The binder covers a patch of HmuY, a protein from the Bacteroidota/Chlorobiota group, where strands bearing tyrosines and threonines meet loops with a mix of nonpolar and charged side chains. It is a helical minibinder of 66 residues that meets this surface with its first and third helices. All structures and binding effects described here come from computation rather than measurement.

Target sequence: MAITALTVAALLSSCSKKDDQAAPQKPTIVSTTAVNIDADVANKGSFTLYSLADNKVVPNSDSATSKWDIGFRATTIIVNGGVSGPGSAAAQVVSGVYNDLILAPESGYATDAAATKAITAWYTYNMDTHIISPIAGKFIVLKTASGKYAKLEVTSYYKDAPVPPTATSVSRYYHFRYVLQADGTRNFK

Starting binder: QKKLSPKEKKKLFKKYQKELEEGVKNGDPKLILKAREEYQEKMFDSEMKSVMEDQMSQAATEAQAQ

Folding the sequences together gives this model.
């Protein structure tokens, strides 16, 4: 009886263990919005610091940490890098259709310096009405404080995002959408 | 702390935009810095101050790219 050689079945059972290790993967891409983020409405001179991973404001007591990625004070946007924070964040403003950008650029990022910020020219200012409007077709590509890639588009600067804003609209409330790739790649899909 | 009329604010804003444009045209970041110092004492409206600081930051970058 050829018993012995056919006990290979035990070895085949051992080989199947790797297939059971393919546990469900958590999504690595976050696509969400932030609404009515207070960007120093009280005009105290402080930045509102934001974590993209948590989709939350970070207290200013944590400003000297890598817990935040991007900050807002009136029209000024900072990143957690350079003179603005201890992180390695960097950014650029790009032109195009937000949904069409599926791969973050490899280059063109800057961080914050005293006289020059990485994020500029994202809005227009009407000198007659004093209305601030995000520029259609411009948005931010960001390396987060921890080196992940995000794209972010400011959609309104006014409380409750009126369409259109008026002289009685309350400014310094950010609304934005963003995609964060948490796996460290440049892929937004 | 002087309170400027809307027309006076617009005139002041246009004046400093022209100075920023000259600094960029000449590739002169020192002119941008000088204009910033002049504007900070005259800008009482915190929204206009924020906008002008953003424009000065952009102009300084463009001037240094030369």
């Amino acid at each position: 009886m050829a018993i012995t050689a056919l006990t290979v079945a035990a070895l085949l059972s051992s080989c199947s263990k790797k297939d059971d290790q393919a546990a469900p993967q958590k999504p690595t891409i976050v696509s969400t919005t932030a609404v009515n983020i207070d960007a120093d409405v009280a005009n105290k001179g402080s930045f509102t610091l934001y974590s993209l991973a948590d989709n939350k404001v970070v207290p200013n007591s944590d400003s000297a940490t890598s817990k935040w990625d991007i900050g807002f004070r009136a029209t000024t946007i900072i990143v957690n890098g350079g003179v603005s924070g201890p992180g390695s964040a960097a950014a650029q403003v790009v032109s195009g259709v937000y949904n069409d950008l599926i791969l973050a650029p490899e280059s063109g990022y800057a961080t914050d310096a005293a006289a020059t910020k990485a994020i500029t020219a994202w809005y227009t200012y009407n000198m007659d009405t004093h209305i601030i409007s995000p520029i259609a077709g411009k948005f931010i590509v960001l390396k987060t404080a921890s080196g992940k890639y995000a794209k972010l588009e400011v959609t309104s600067y006014y409380k409750d995002a009126p369409v259109p804003p008026t002289a009685t609209s309350v400014s310094r409330y950010y609304h934005f959408r963003y995609v964060l790739q948490a796996d460290g790649t440049r892929n937004f899909k | 702390q002087k309170k400027l009329s809307p027309k006076e604010k617009k005139k002041l804003f246009k004046k400093y935009q022209k100075e920023l444009e000259e600094g960029v045209k000449n590739g002169d970041p020192k002119l941008i810095l000088k204009a910033r110092e002049e504007y900070q004492e005259k800008m009482f409206d915190s929204e206009m101050k924020s906008v002008m600081e953003d424009q000065m930051s952009q102009a300084a970058t463009e001037a240094q790219a030369q």

Substitutions always refer to the binder.

## Pro6Lys/Met56Lys

The Pro6Lys/Met56Lys variant is predicted to bind far worse than the starting design and is dropped. Neither Pro6 in helix 1 nor Met56 in helix 3 has a steady target contact beforehand, so lost contacts do not explain the result. The variant cannot be placed reliably on the target.

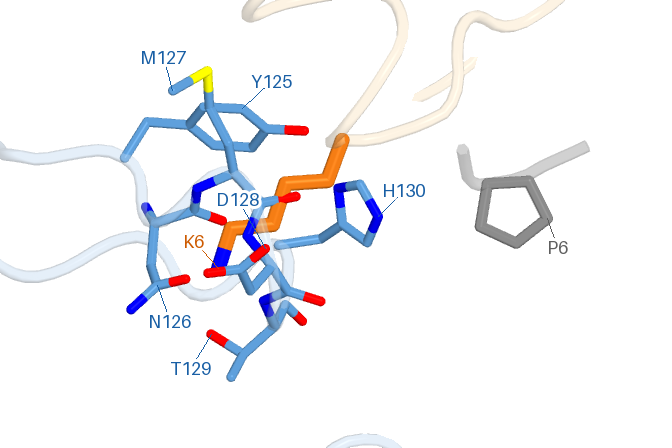
Pro6Lys overlaid on the earlier pose near target Met127 and Asp128, with the old side chain gray, the new one orange and target residues blue. Throughout, dashed lines are the polar contacts of just the one model drawn; only those that persist from model to model count as bonds in the text.

## Ser50Asn/Gln58Arg

Next comes Ser50Asn/Gln58Arg, which hurts predicted binding. In helix 3, Ser50 hydrogen-bonds to the side chain and backbone of target Thr75, while Gln58 grazes target Thr120 and Ala121. The variant's pose is uncertain; asparagine may be too large for the serine's niche, though the arginine could also be responsible.

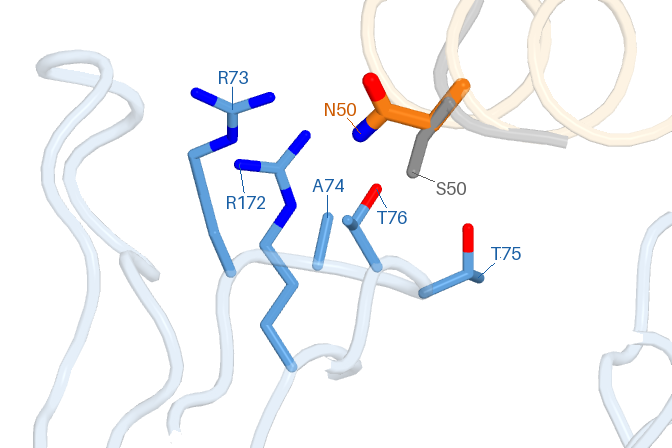
Ser50Asn beside target Arg73, Thr75 and Thr76.

## Met52Phe/Thr61Ala

According to the model, Met52Phe/Thr61Ala decreases binding. Both sites are in helix 3, where Met52 has no lasting target contact and Thr61 only brushes target Thr116. No dependable pose emerges, and these sparse contacts offer no explanation.

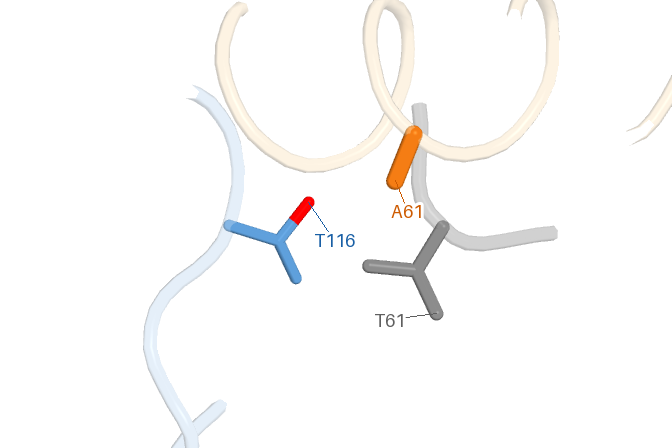
Thr61Ala beside target Thr116.

## Ser50Arg/Gln58Thr

With Ser50Arg/Gln58Thr, the computed outcome is a steep decline. The binding pose is unresolved. Arginine, like asparagine, replaces the compact hydroxyl facing target Thr75 with something larger, which suggests limited room, although position 58 changes in both variants too.

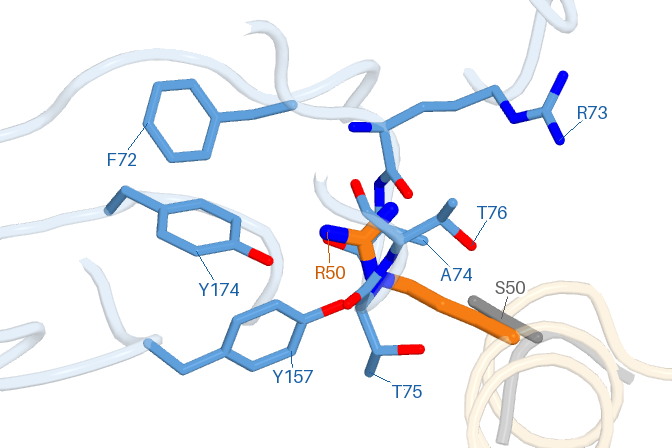
Ser50Arg overlaid on the earlier pose near target Arg73, Thr75 and Tyr157.

## Glu47Val/Ser57Gln

The binder bearing Glu47Val/Ser57Gln is predicted to engage the target far less tightly than the starting design. Glu47 in helix 3 lies against target Ile132 and Tyr157, hydrogen-bonds to Tyr157 and Ser171, and forms a salt bridge with Arg172. Further along, Ser57 hydrogen-bonds to the target backbone at Ala115 and Lys117. The variant has no trustworthy pose, plausibly because valine cannot replace a carboxylate or because glutamine overshoots the serine's partners.

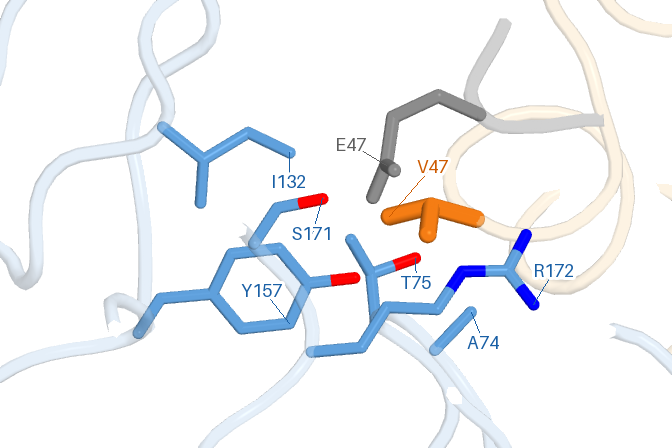
Glu47Val overlaid on the earlier pose near target Tyr157, Ser171 and Arg172.

## Phe13Tyr/Val51Leu

The Phe13Tyr/Val51Leu variant is discarded, with much weaker predicted binding. Phe13 in helix 1 rests on target Tyr125 and Met127, and Val51 in helix 3 on target Tyr123 and Tyr125. The model cannot settle on a pose. Such modest enlargements hint at a close fit around Tyr125, for one side chain or both.

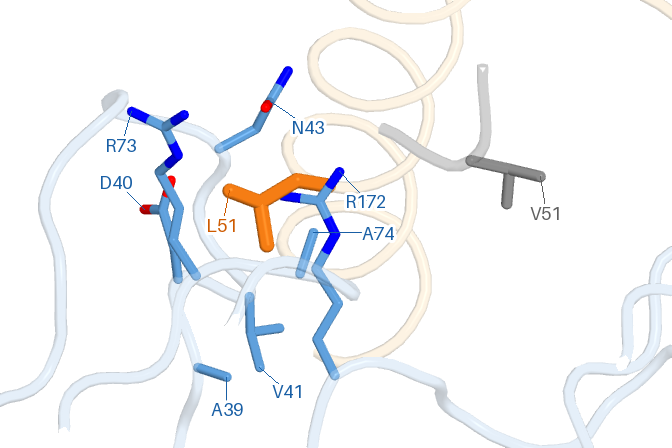
Val51Leu overlaid on the earlier pose, with target Asn43, Arg73 and Arg172.

## Lys10Arg/Ser57Arg

Consider Lys10Arg/Ser57Arg, which weakens modelled binding. Lys10 in helix 1 forms a salt bridge with target Asp128, a role arginine could in principle fill. At position 57, arginine is much longer than the serine that bonds to the target backbone. That may be the harder change to accommodate, but the pose is too uncertain to tell.

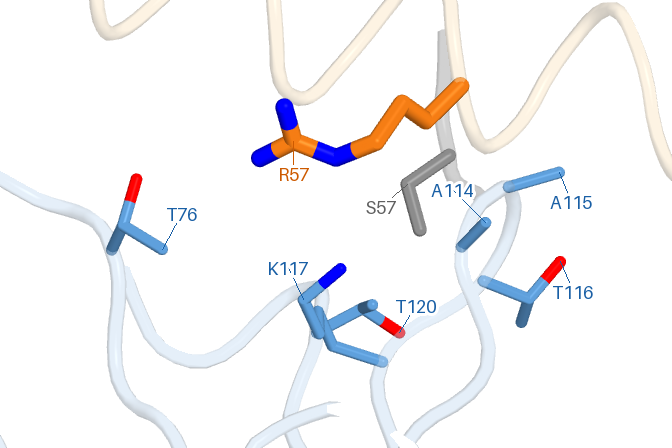
Ser57Arg beside target Ala115, Thr116 and Lys117.

## Thr61Ala

According to the model, Thr61Ala alone leaves binding about the same, and it is not retained. A glancing contact with target Thr116 gives way to one with Ala115. Binder Val51 gains contact with target Ile132, while binder Ser46 loses its hydrogen bond to Arg172 and binder Asp54 its packing against Thr75 and Tyr123. This neutral result casts suspicion on Met52Phe in the earlier pairing.

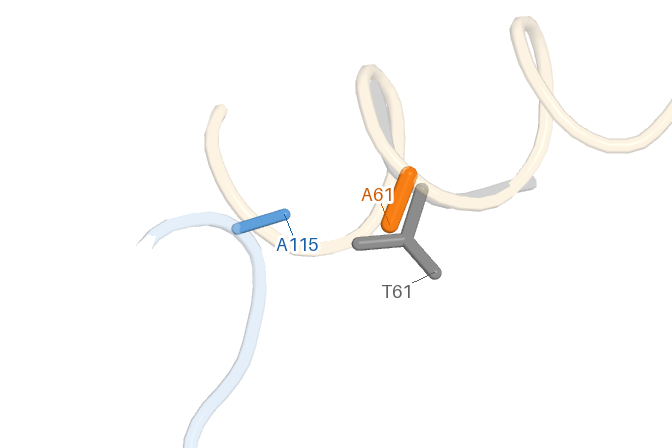
Thr61Ala beside target Ala115, with the old binder overlaid on the new pose.

## Pro29Leu/Thr61Ala

For Pro29Leu/Thr61Ala, the predicted outcome is a large improvement, making this the best design so far. Position 29 in helix 2 has no steady target contact as either residue. Ala61 now nestles against target Thr116 and binder Gln58 against Thr120, while binder Glu47 loses its packing with Ile132 and binder Ser57 its bond to Ala115.

Since Thr61Ala alone is neutral, the gain appears to need Leu29, by itself or together with the alanine. Proline lacks a backbone amide hydrogen, so replacing it may steady the helix.

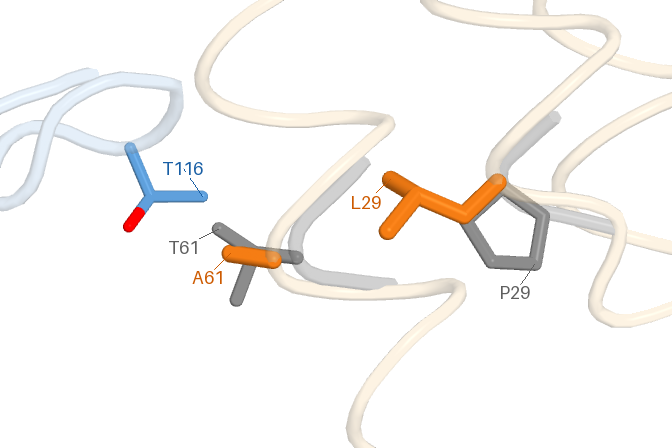
Thr61Ala and Pro29Leu, with target Thr116.

## Gln58Lys

The binder bearing Gln58Lys is expected to hold the target far less tightly than the best design so far. Gln58 now lies against target Thr120, and with lysine the pose becomes unreliable. Together with the arginine and threonine variants, this suggests that glutamine's combination of reach and neutrality suits the site.

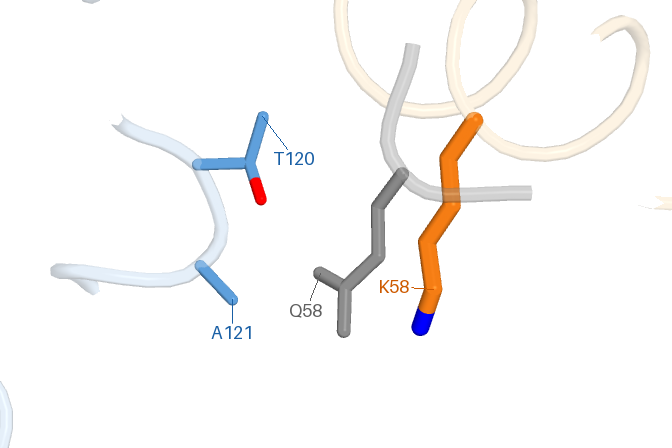
Gln58Lys beside target Thr120 and Ala121.

## Leu31Lys/Arg36Tyr

The Leu31Lys/Arg36Tyr variant is predicted to bind better and is carried forward. Neither helix 2 position contacts the target steadily, before or after, but binder Ser57 regains its hydrogen bond to the backbone of target Ala115. The effect is probably indirect and cannot be assigned to either substitution.

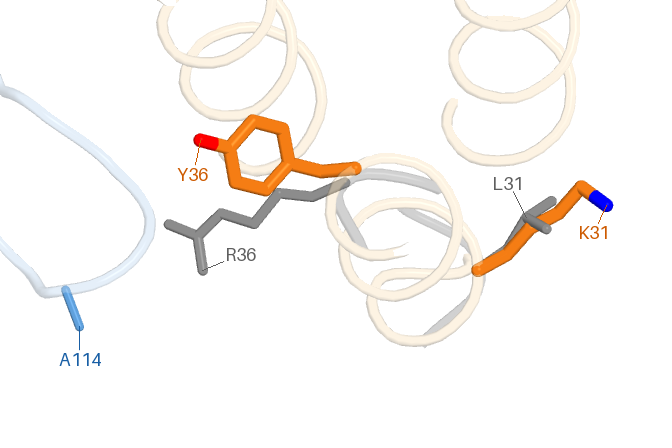
Arg36Tyr and Leu31Lys, with target Ala114.

## Met56Lys

Taken alone, Met56Lys sharply reduces predicted binding. In the best design so far, Met56 leans on target Ala115; with lysine, no convincing pose is found. A charged tip may suit this nonpolar spot poorly. Because the same substitution accompanies a large loss when Met56 has no steady contact, methionine may also support the binder's own fold.

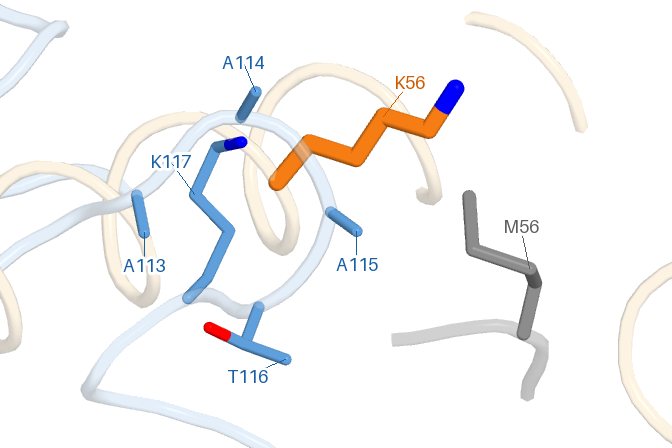
Met56Lys overlaid on the earlier pose near target Ala115, Thr116 and Lys117.

## Val51Phe/Asp54Asn

According to the model, Val51Phe/Asp54Asn greatly decreases binding. Asp54 in helix 3 hydrogen-bonds to target Thr75, Thr76 and Tyr123, and also sits snugly against Thr75 and Tyr123. Asparagine removes the charge and turns an acceptor into a donor, while phenylalanine may crowd the target tyrosines beside Val51. Either could explain why the pose is now in doubt.

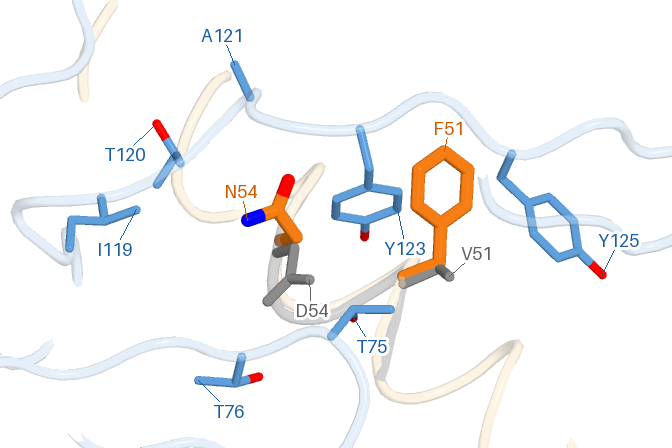
Asp54Asn and Val51Phe near target Thr75, Thr76, Tyr123 and Tyr125.

## Lys10Glu/Phe13Met

The computed result of Lys10Glu/Phe13Met is a large decline in binding. Lys10 touches target Met127 and pairs with Asp128, whereas Glu10 puts a like charge near that aspartate. Met13 keeps contact with target Tyr125 but loses Met127. New contacts from binder Gln17 to Met127, Ser46 to Asn43 and Met48 to Tyr125 do not compensate. Repulsion is a likely contributor, though the loss of the aromatic ring may also count.

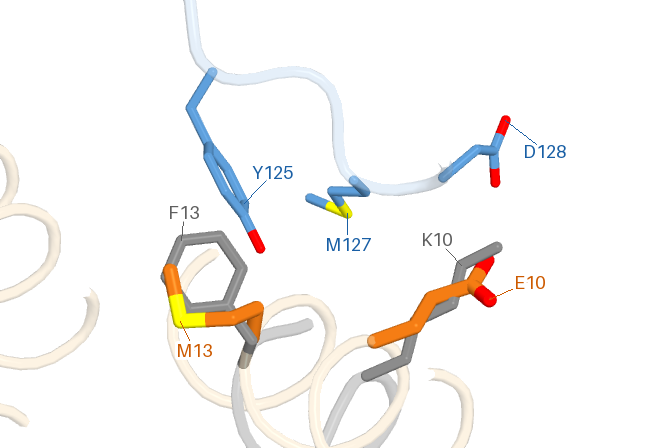
Lys10Glu and Phe13Met beside target Tyr125, Met127 and Asp128.

## Asp54Arg/Ala61Thr

The binder bearing Asp54Arg/Ala61Thr is predicted to engage the target much less tightly than the best design so far. Its placement is uncertain. Arginine puts a long cation where a short carboxylate meets the hydroxyls of target Thr75, Thr76 and Tyr123, and threonine replaces the alanine against Thr116. Position 54 is the likelier cause, since threonine and alanine at 61 perform alike in the starting design.

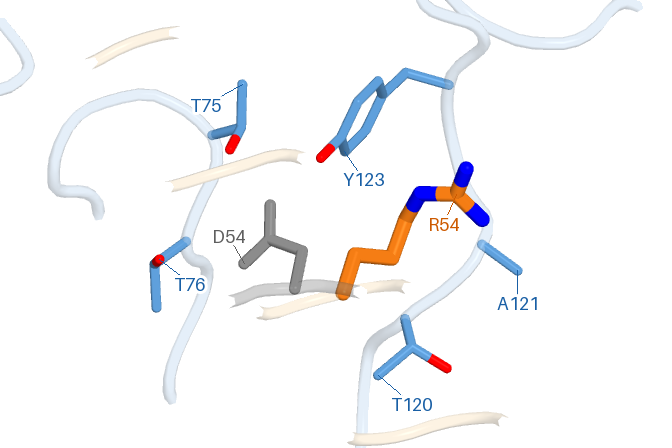
Asp54Arg beside target Thr75, Thr76 and Tyr123.

## Phe44Asp

The Phe44Asp variant binds better in the model and is kept. Position 44 lies in a binder loop and has no steady target contact with either side chain, so contacts do not explain the gain. Aspartate often suits loops and helix starts, and may stabilize the approach to helix 3.

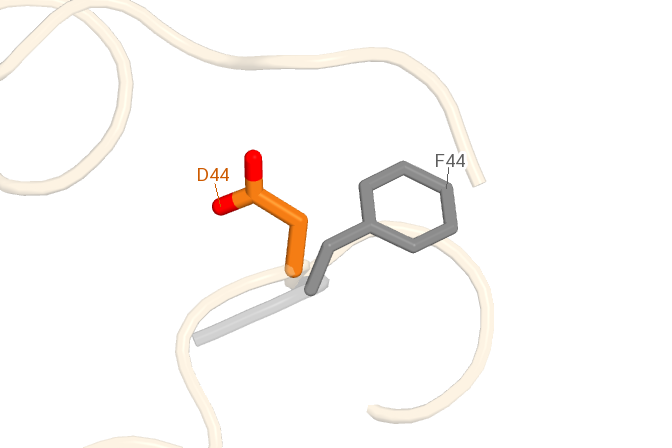
Phe44Asp, with no target residue close enough to be drawn.

## Phe13His/Leu33Lys

Now take Phe13His/Leu33Lys, which lowers predicted binding. His13 still contacts target Tyr125 and Met127, while Lys33 in helix 2 gives up leucine's faint touch on target Ala115. A smaller, more polar ring may cover the nonpolar patch less well, but the lysine could also contribute.

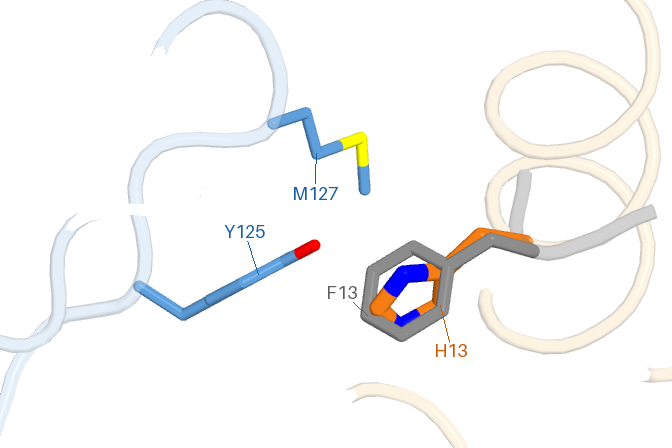
Phe13His beside target Tyr125 and Met127.

## What this surface asks of a binder

The best design overall carries Pro29Leu/Leu31Lys/Arg36Tyr/Phe44Asp/Thr61Ala. It is predicted to bind far better than the starting design, with a confidently modelled interface.

Final binder: QKKLSPKEKKKLFKKYQKELEEGVKNGDLKKILKAYEEYQEKMDDSEMKSVMEDQMSQAAAEAQAQ

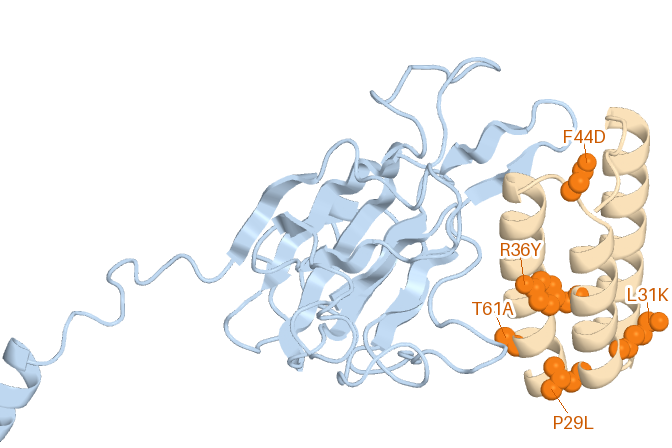
The final complex, with the target pale blue, the binder pale orange and side chains that differ from the start as orange spheres.

The predictions favor a polar face on helix 3, although many positions are tested only in pairs. Binder Glu47 supplies a carboxylate to target Tyr157, Ser171 and Arg172, and Asp54 another to Thr75, Thr76 and Tyr123. Small serines at binder positions 50 and 57 reach Thr75 and the backbone at Ala115 and Lys117. Binder Ser46 also bonds to Arg172, and Glu53 pairs with Arg73.

Beside this network, the favored side chains are closely fitting and nonpolar: binder Val51 against target Tyr123 and Tyr125, Phe13 against Tyr125 and Met127, Met56 against Ala115, and Ala61 against Thr116. Binder Lys10 offers a positive charge to target Asp128, and Lys14 adds contact with Met127.

The clearest substitutions to avoid are lysines at binder positions 56 and 58. The paired variants also argue against enlarging residues 50, 51 or 57, removing the carboxylates at 47 or 54, replacing Phe13, or placing an acid near target Asp128. The predictions favor preserving this contact face and refining the structure behind it, since every improved variant includes a change in helix 2 or a loop, at a position with no steady target contact.